# Mutating a minibinder against a GNAT family N-acetyltransferase

The starting design was a 66-residue minibinder that laid two helices against loops of its target, a GNAT family N-acetyltransferase. All structures and binding effects described here came from computation, not from measurement.

Target sequence: MNIRTVGYDHPDAVALDREVQAEYVERYGEGDVTPVDAAHFDPPHGLYLIAYDPDGTPVASGGWRSQEGGEEGYADGDAEVKRMFVVRAARGRGLARLMLAALEDSARAAGRRRIVMETGTKQPEAIALYTSSGYEPIPKFGVYRFDEDSRCFGKALTGEREERGAHRERRVGAP

Starting design: QNFDVDLSEVDPGSEADFEKYWLAIKRAKRQANEAAAASTDPAERQSLKDQDQGLYEKLIELVEMM

On binder helix 1, E15, F18, E19 and W22 gathered around target F146, and E15 formed a salt bridge with target R145. Farther along, binder K26 paired with target E30 and D147, and binder K29 with target E30. On helix 2, Y56, L59 and I60 surrounded target V33, while V63 lay against target P35 and V143. Each mutant was made from the best design so far, called the working design, and compared with it.

## 1. E19I

Binder E19, which rested against target F146, became a branched, nonpolar isoleucine. Where E19I was made, predicted affinity fell sharply. The mutant could not be placed reliably on the target, but the result suggested that a nearby aromatic ring was not enough to make this a hydrophobic site.

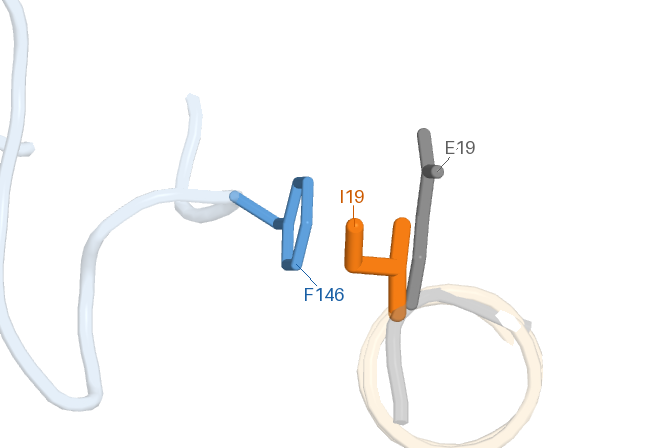
E19I overlaid on the earlier pose near target F146, with the old side chain gray, the new one orange and target residues blue. Here and below, any dashes link polar atoms that lie close in one sampled model; some don't hold up in repeat predictions, and the text doesn't count them.

## 2. W22L

Leucine replaced binder W22, whose ring touched target V33, V143, Y144, F146 and D147. The modelled interface after W22L was plausibly less stable. No dependable pose emerged. Leucine was probably too small to span the target loops as the broad indole ring had.

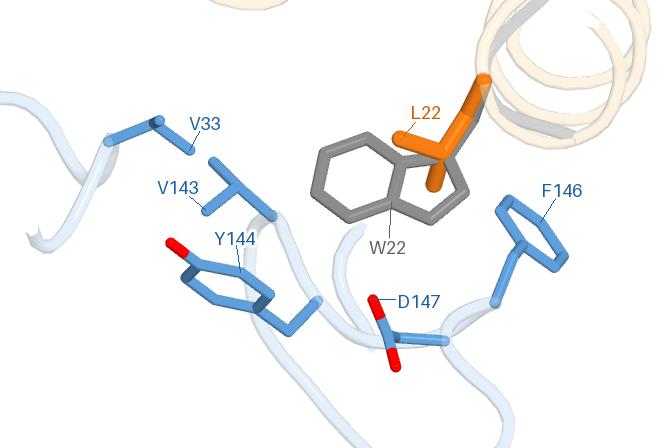
W22L overlaid on the earlier pose, with target V33, V143, Y144, F146 and D147.

## 3. E19W

Binder E19, beside target F146, was changed to tryptophan. As for binding, this mutant was predicted to hold the target far more loosely, and its placement was uncertain. Since isoleucine had fared similarly, trading a flexible, charged side chain for a hydrophobic one was a likely common cause.

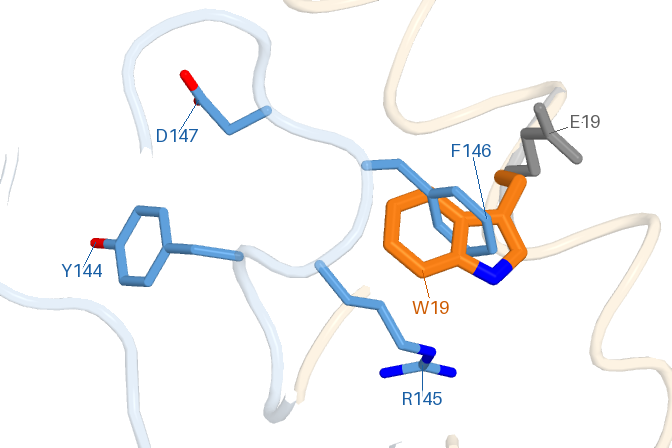
E19W superimposed on the earlier pose, beside target Y144, R145, F146 and D147.

## 4. L59G and I60V

Binder L59 and I60, both against target V33, were shortened to glycine and valine. With these mutations in place, the binder was predicted to underperform the working design, and its pose was unresolved. Less coverage of V33 or a helix weakened by glycine could have been responsible, but the two changes were not separated.

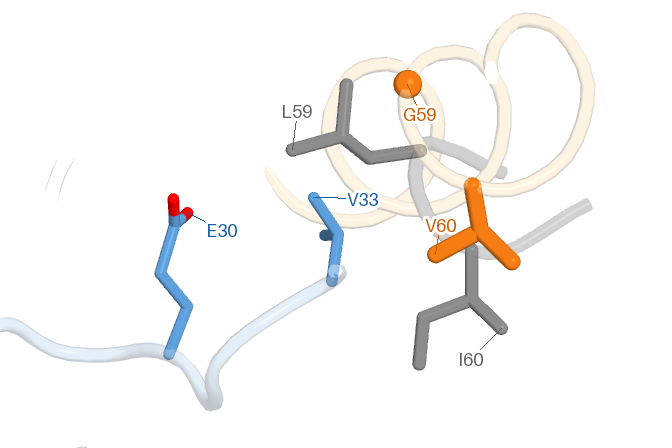
L59G and I60V with target E30 and V33.

## 5. R30Y

Binder R30 on helix 1, which only grazed target E148, became tyrosine. Where R30Y was made, computed affinity dropped. There was no trustworthy pose to inspect, though arginine may have offered an attraction to this acidic stretch that did not require close packing.

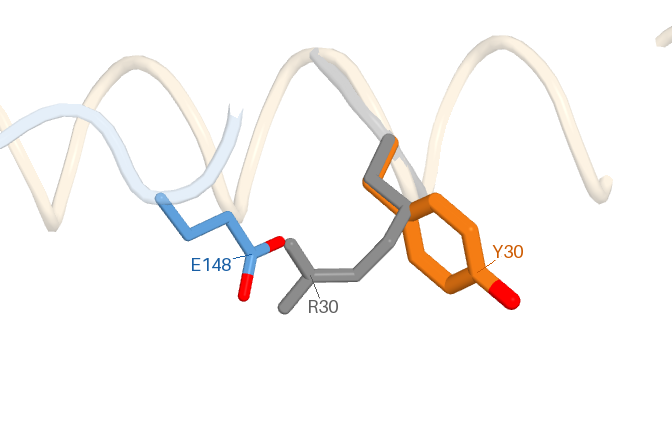
R30Y laid over the earlier pose near target E148.

## 6. K26Y and V63I

Tyrosine replaced binder K26, the salt-bridge partner of target E30 and D147, and isoleucine replaced binder V63, next to target P35 and V143. The modelled interface was plausibly much less stable afterward, with no settled pose. Losing the positive charge was a reasonable suspect, although extra bulk at position 63 could also have contributed.

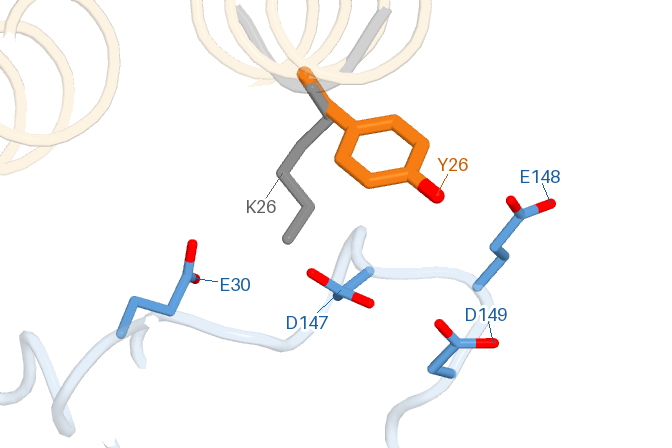
K26Y overlaid on the earlier pose, with target E30, D147, E148 and D149.

## 7. F18Y

Binder F18, which lay against target V143, R145 and F146, gained a hydroxyl by becoming tyrosine. In the case of F18Y, the prediction was tighter binding. Y18 kept the ring's contacts and hydrogen-bonded to the backbone of target V143, while binder W22 gained a hydrogen bond to target D147. The hydroxyl apparently anchored a ring that already fitted. This mutant became the working design.

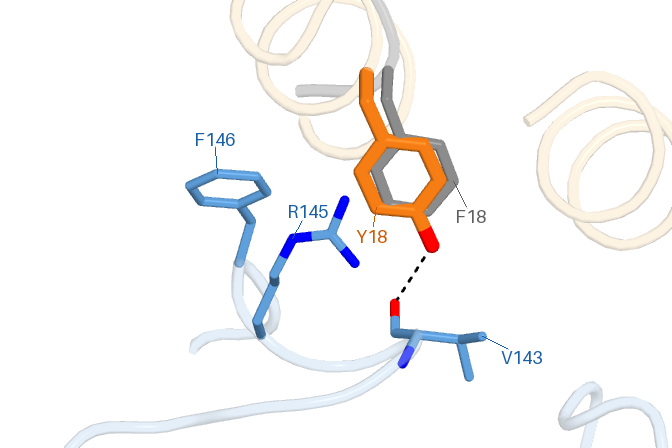
F18Y with target V143, R145 and F146.

## 8. Y18W and V63T

Binder Y18, hydrogen-bonded to target V143, became tryptophan, and binder V63, touching target P35 and V143, became threonine. With both in place, the binder was expected to fall far short of the working design. Its contacts could not be assigned. Tryptophan lacks the anchoring hydroxyl, and threonine brings polarity to a nonpolar patch, so either might have hurt.

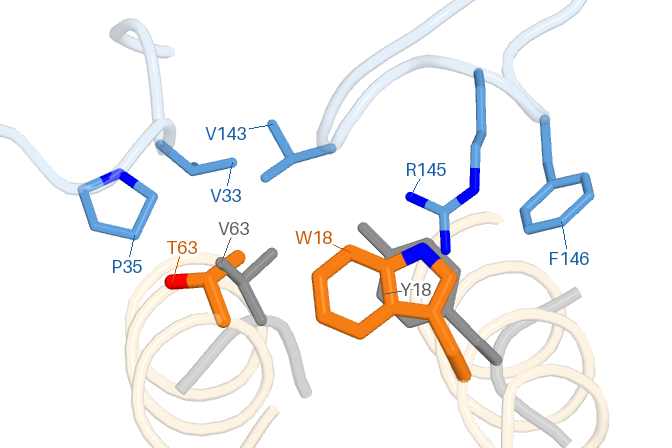
Y18W and V63T with target V33, P35, V143, R145 and F146.

## 9. L23Q

Glutamine replaced binder L23, a helix 1 residue that just brushed target F146. Where L23Q was made, predicted affinity climbed. Q23 formed a hydrogen bond to the backbone of F146, so its amide probably made use of a polar group that leucine could not engage. L23Q joined F18Y in the working design.

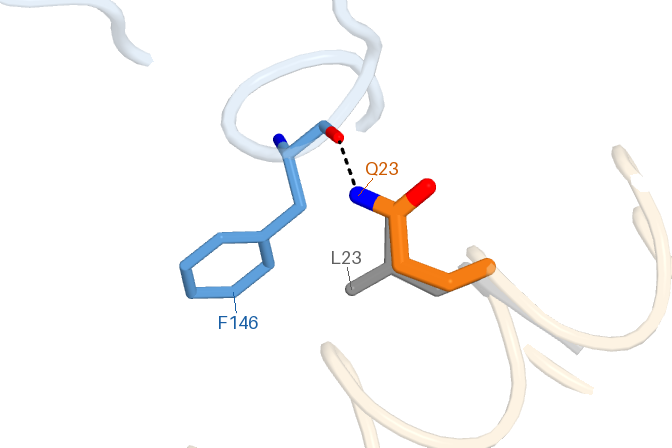
L23Q beside target F146.

## 10. K26Y

Binder K26, which in the working design formed a salt bridge with target D147, was changed to tyrosine on its own. The computed interface after K26Y was plausibly far less stable, and no reliable pose was found. The mutation was therefore costly even without V63I, most likely because a neutral ring could not replace the charge pairing.

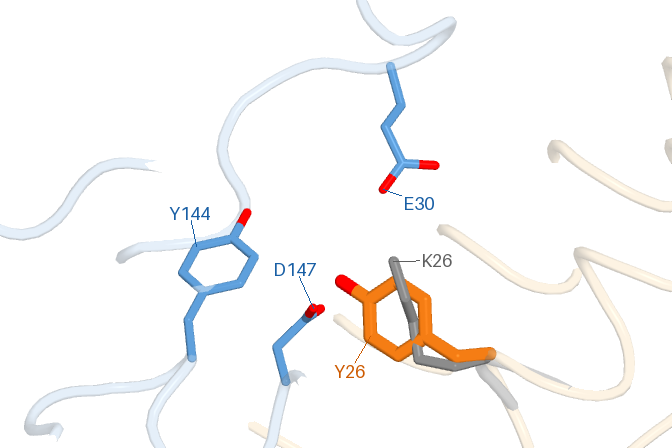
K26Y superimposed on the earlier pose, with target E30, Y144 and D147.

## 11. E15W

Tryptophan replaced binder E15, which paired with target R145, touched F146 and sat near the similarly charged E71. As for E15W, the mutant was predicted to bind much more loosely. Its position on the target was unclear, but the salt bridge seemed to be worth more than any relief from repulsion by E71.

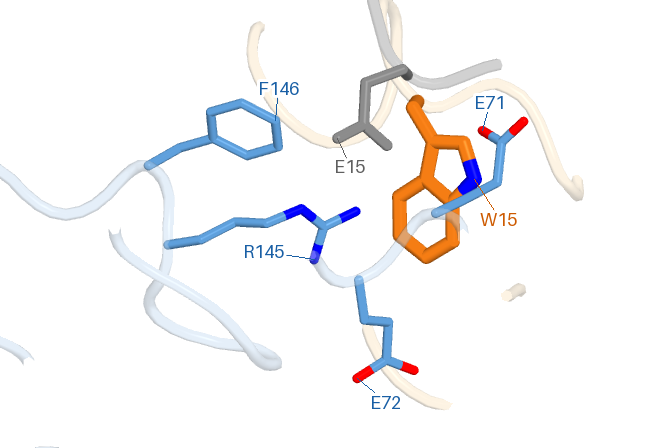
E15W with target E71, E72, R145 and F146.

## 12. E9G

Binder E9, a loop residue with no persistent contact to the target, became glycine. With E9G in place, the binder was predicted to underperform the working design. G9 did not engage the target either. Elsewhere, binder L59 regained contact with target V33, and binder E15 and D52 were no longer close to the like charges of target E71 and E30, respectively. Those shifts did not explain the decline, which may have reflected a floppier loop.

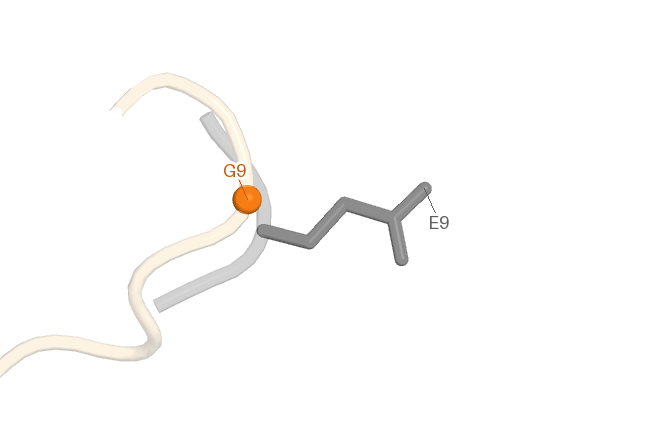
E9G, with no target residue near enough to draw.

## 13. R27A

Binder R27, on helix 1 but without a lasting target contact, was trimmed to alanine. Where R27A was made, predicted affinity was roughly preserved. A27 also stayed clear of the target, suggesting that this side chain mattered little to the interface. The mutation was not carried forward.

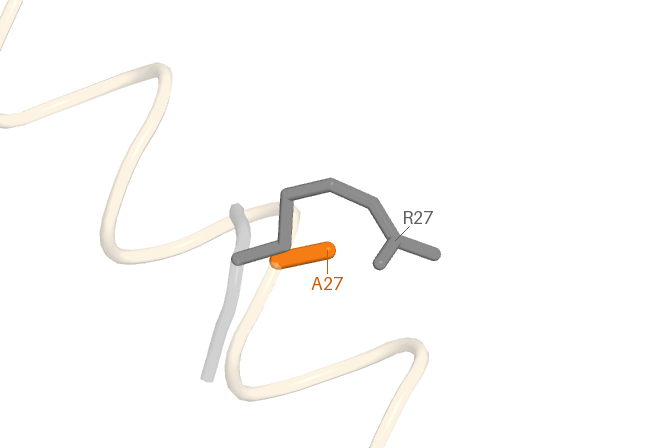
R27A, with no target residue within drawing range.

## 14. I60L

Binder I60, which leaned on target V33, was swapped for its isomer leucine. The modelled interface after I60L was plausibly less stable. L60 still touched V33, so the contacts alone gave no explanation. Isoleucine's branching may simply have matched that surface better.

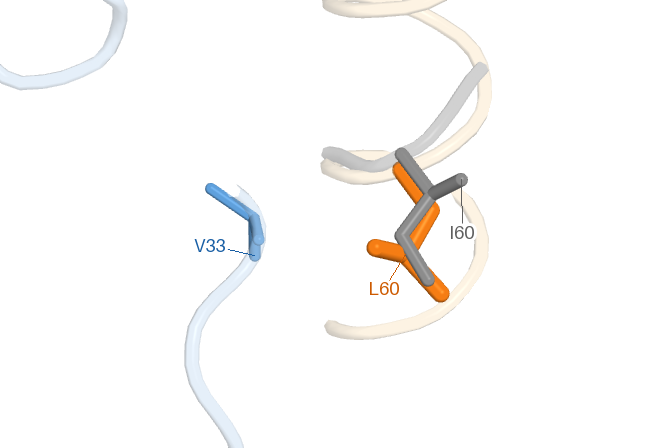
I60L beside target V33.

## 15. E15F

Phenylalanine replaced binder E15, the partner of target R145 and a neighbor of F146 and E71. For E15F, the prediction was far looser binding. F15 settled against E71 and lost both the salt bridge and the F146 contact. Together with E15W, this suggested that aromatic packing could not substitute for an acid facing R145.

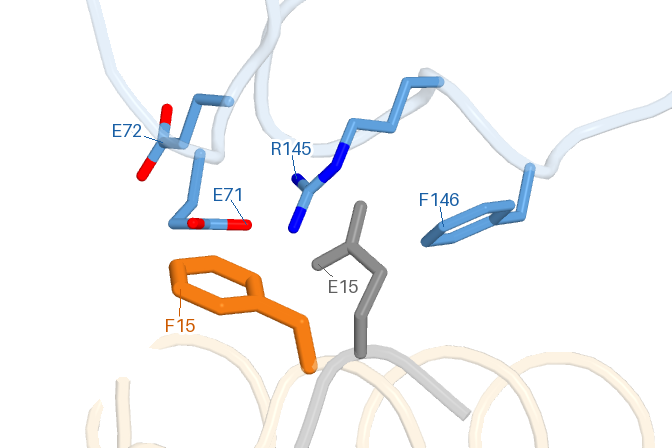
E15F with target E71, E72, R145 and F146.

## 16. E19K and Y56R

Binder E19, against target F146, became lysine, and binder Y56, against target E30, G31 and V33, became arginine. With both in place, the binder was predicted to outperform the working design.

K19 still touched F146. R56 left V33 but stayed against E30 and G31, forming a salt bridge with E30 and a hydrogen bond to the G31 backbone, a bond Y56 had also made in the starting design. Added positive charge probably suited these acidic loops, though neither mutation could be credited alone. Both entered the working design.

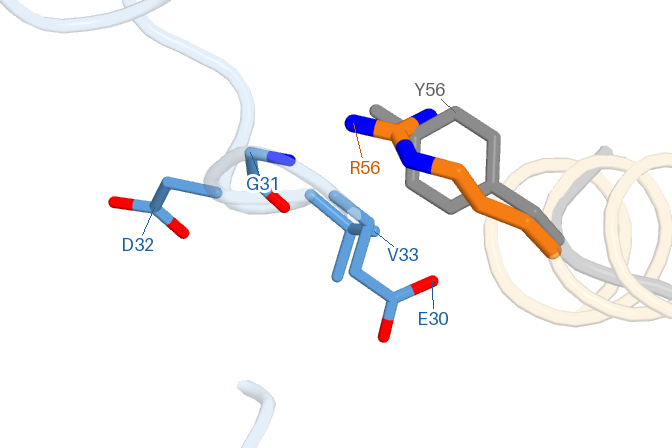
Y56R with target E30, G31, D32 and V33.

## 17. K19Y

Binder K19, lying along target F146, was changed to tyrosine. Where K19Y was made, computed affinity dropped steeply. Y19 kept the F146 contact, but binder W22 lost touch with target V33. As with isoleucine and tryptophan here, a stiffer, less polar side chain may have disturbed how helix 1 sat.

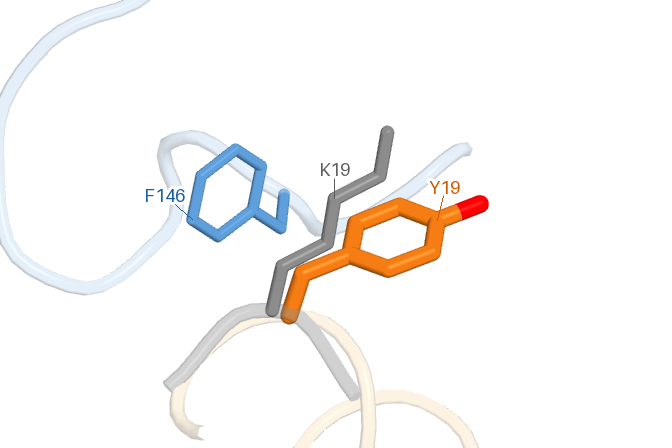
K19Y beside target F146.

## 18. Y18K

Lysine replaced binder Y18, which hydrogen-bonded to the target V143 backbone and nestled against V143, R145 and F146. The predicted interface after Y18K was plausibly much less stable. K18 retained only the F146 contact and brought its positive charge close to R145. Lost packing, the missing hydrogen bond and repulsion probably all contributed.

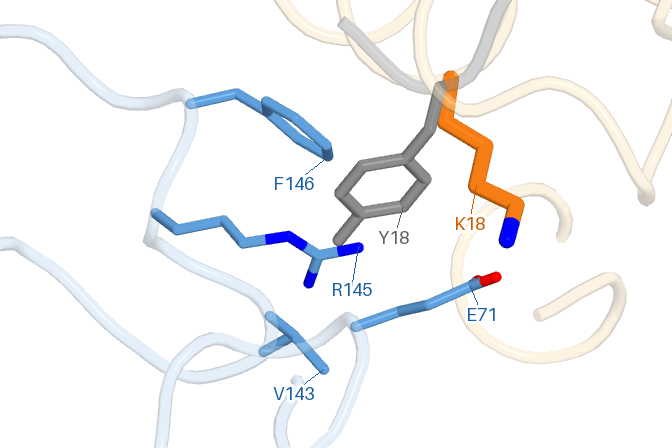
Y18K with target E71, V143, R145 and F146.

## The final design

The best design overall was mutant 16, carrying F18Y, E19K, L23Q and Y56R. It was predicted to bind far better than the starting design, and its interface was modelled with confidence.

Final design: QNFDVDLSEVDPGSEADYKKYWQAIKRAKRQANEAAAASTDPAERQSLKDQDQGLREKLIELVEMM

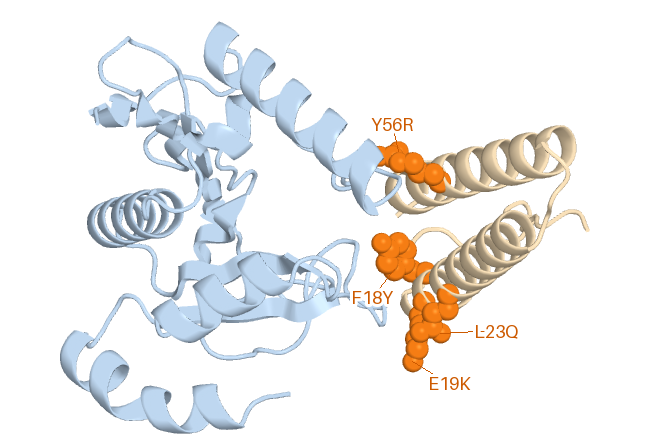
The whole final complex, with the target pale blue, the binder pale orange and the side chains that differ from the start as orange spheres.

## What this target wanted from a binder

The predictions favored an aromatic center on binder helix 1, with tryptophan at 22 spanning the target loops and tyrosine at 18 reaching the backbone of target V143. They also favored glutamine at 23 for a hydrogen bond to the backbone of target F146. On helix 2, the branched, nonpolar I60 and V63 covered target V33, P35 and V143.

Around that center, the favored charges complemented their local partners: an acid at binder 15 for target R145, lysine at 26 for target D147, arginine at 30 for target E148, and basic residues at 29 and 56 for target E30. Position 19 accommodated flexible, charged glutamate or lysine.

The predictions argued against aromatics in place of the charges at binder positions 15, 19, 26 and 30, isoleucine at 19, leucine at 22 or 60, and glycine in the loop at 9. Although the site was largely acidic, they also disfavored lysine at 18, where it faced target R145.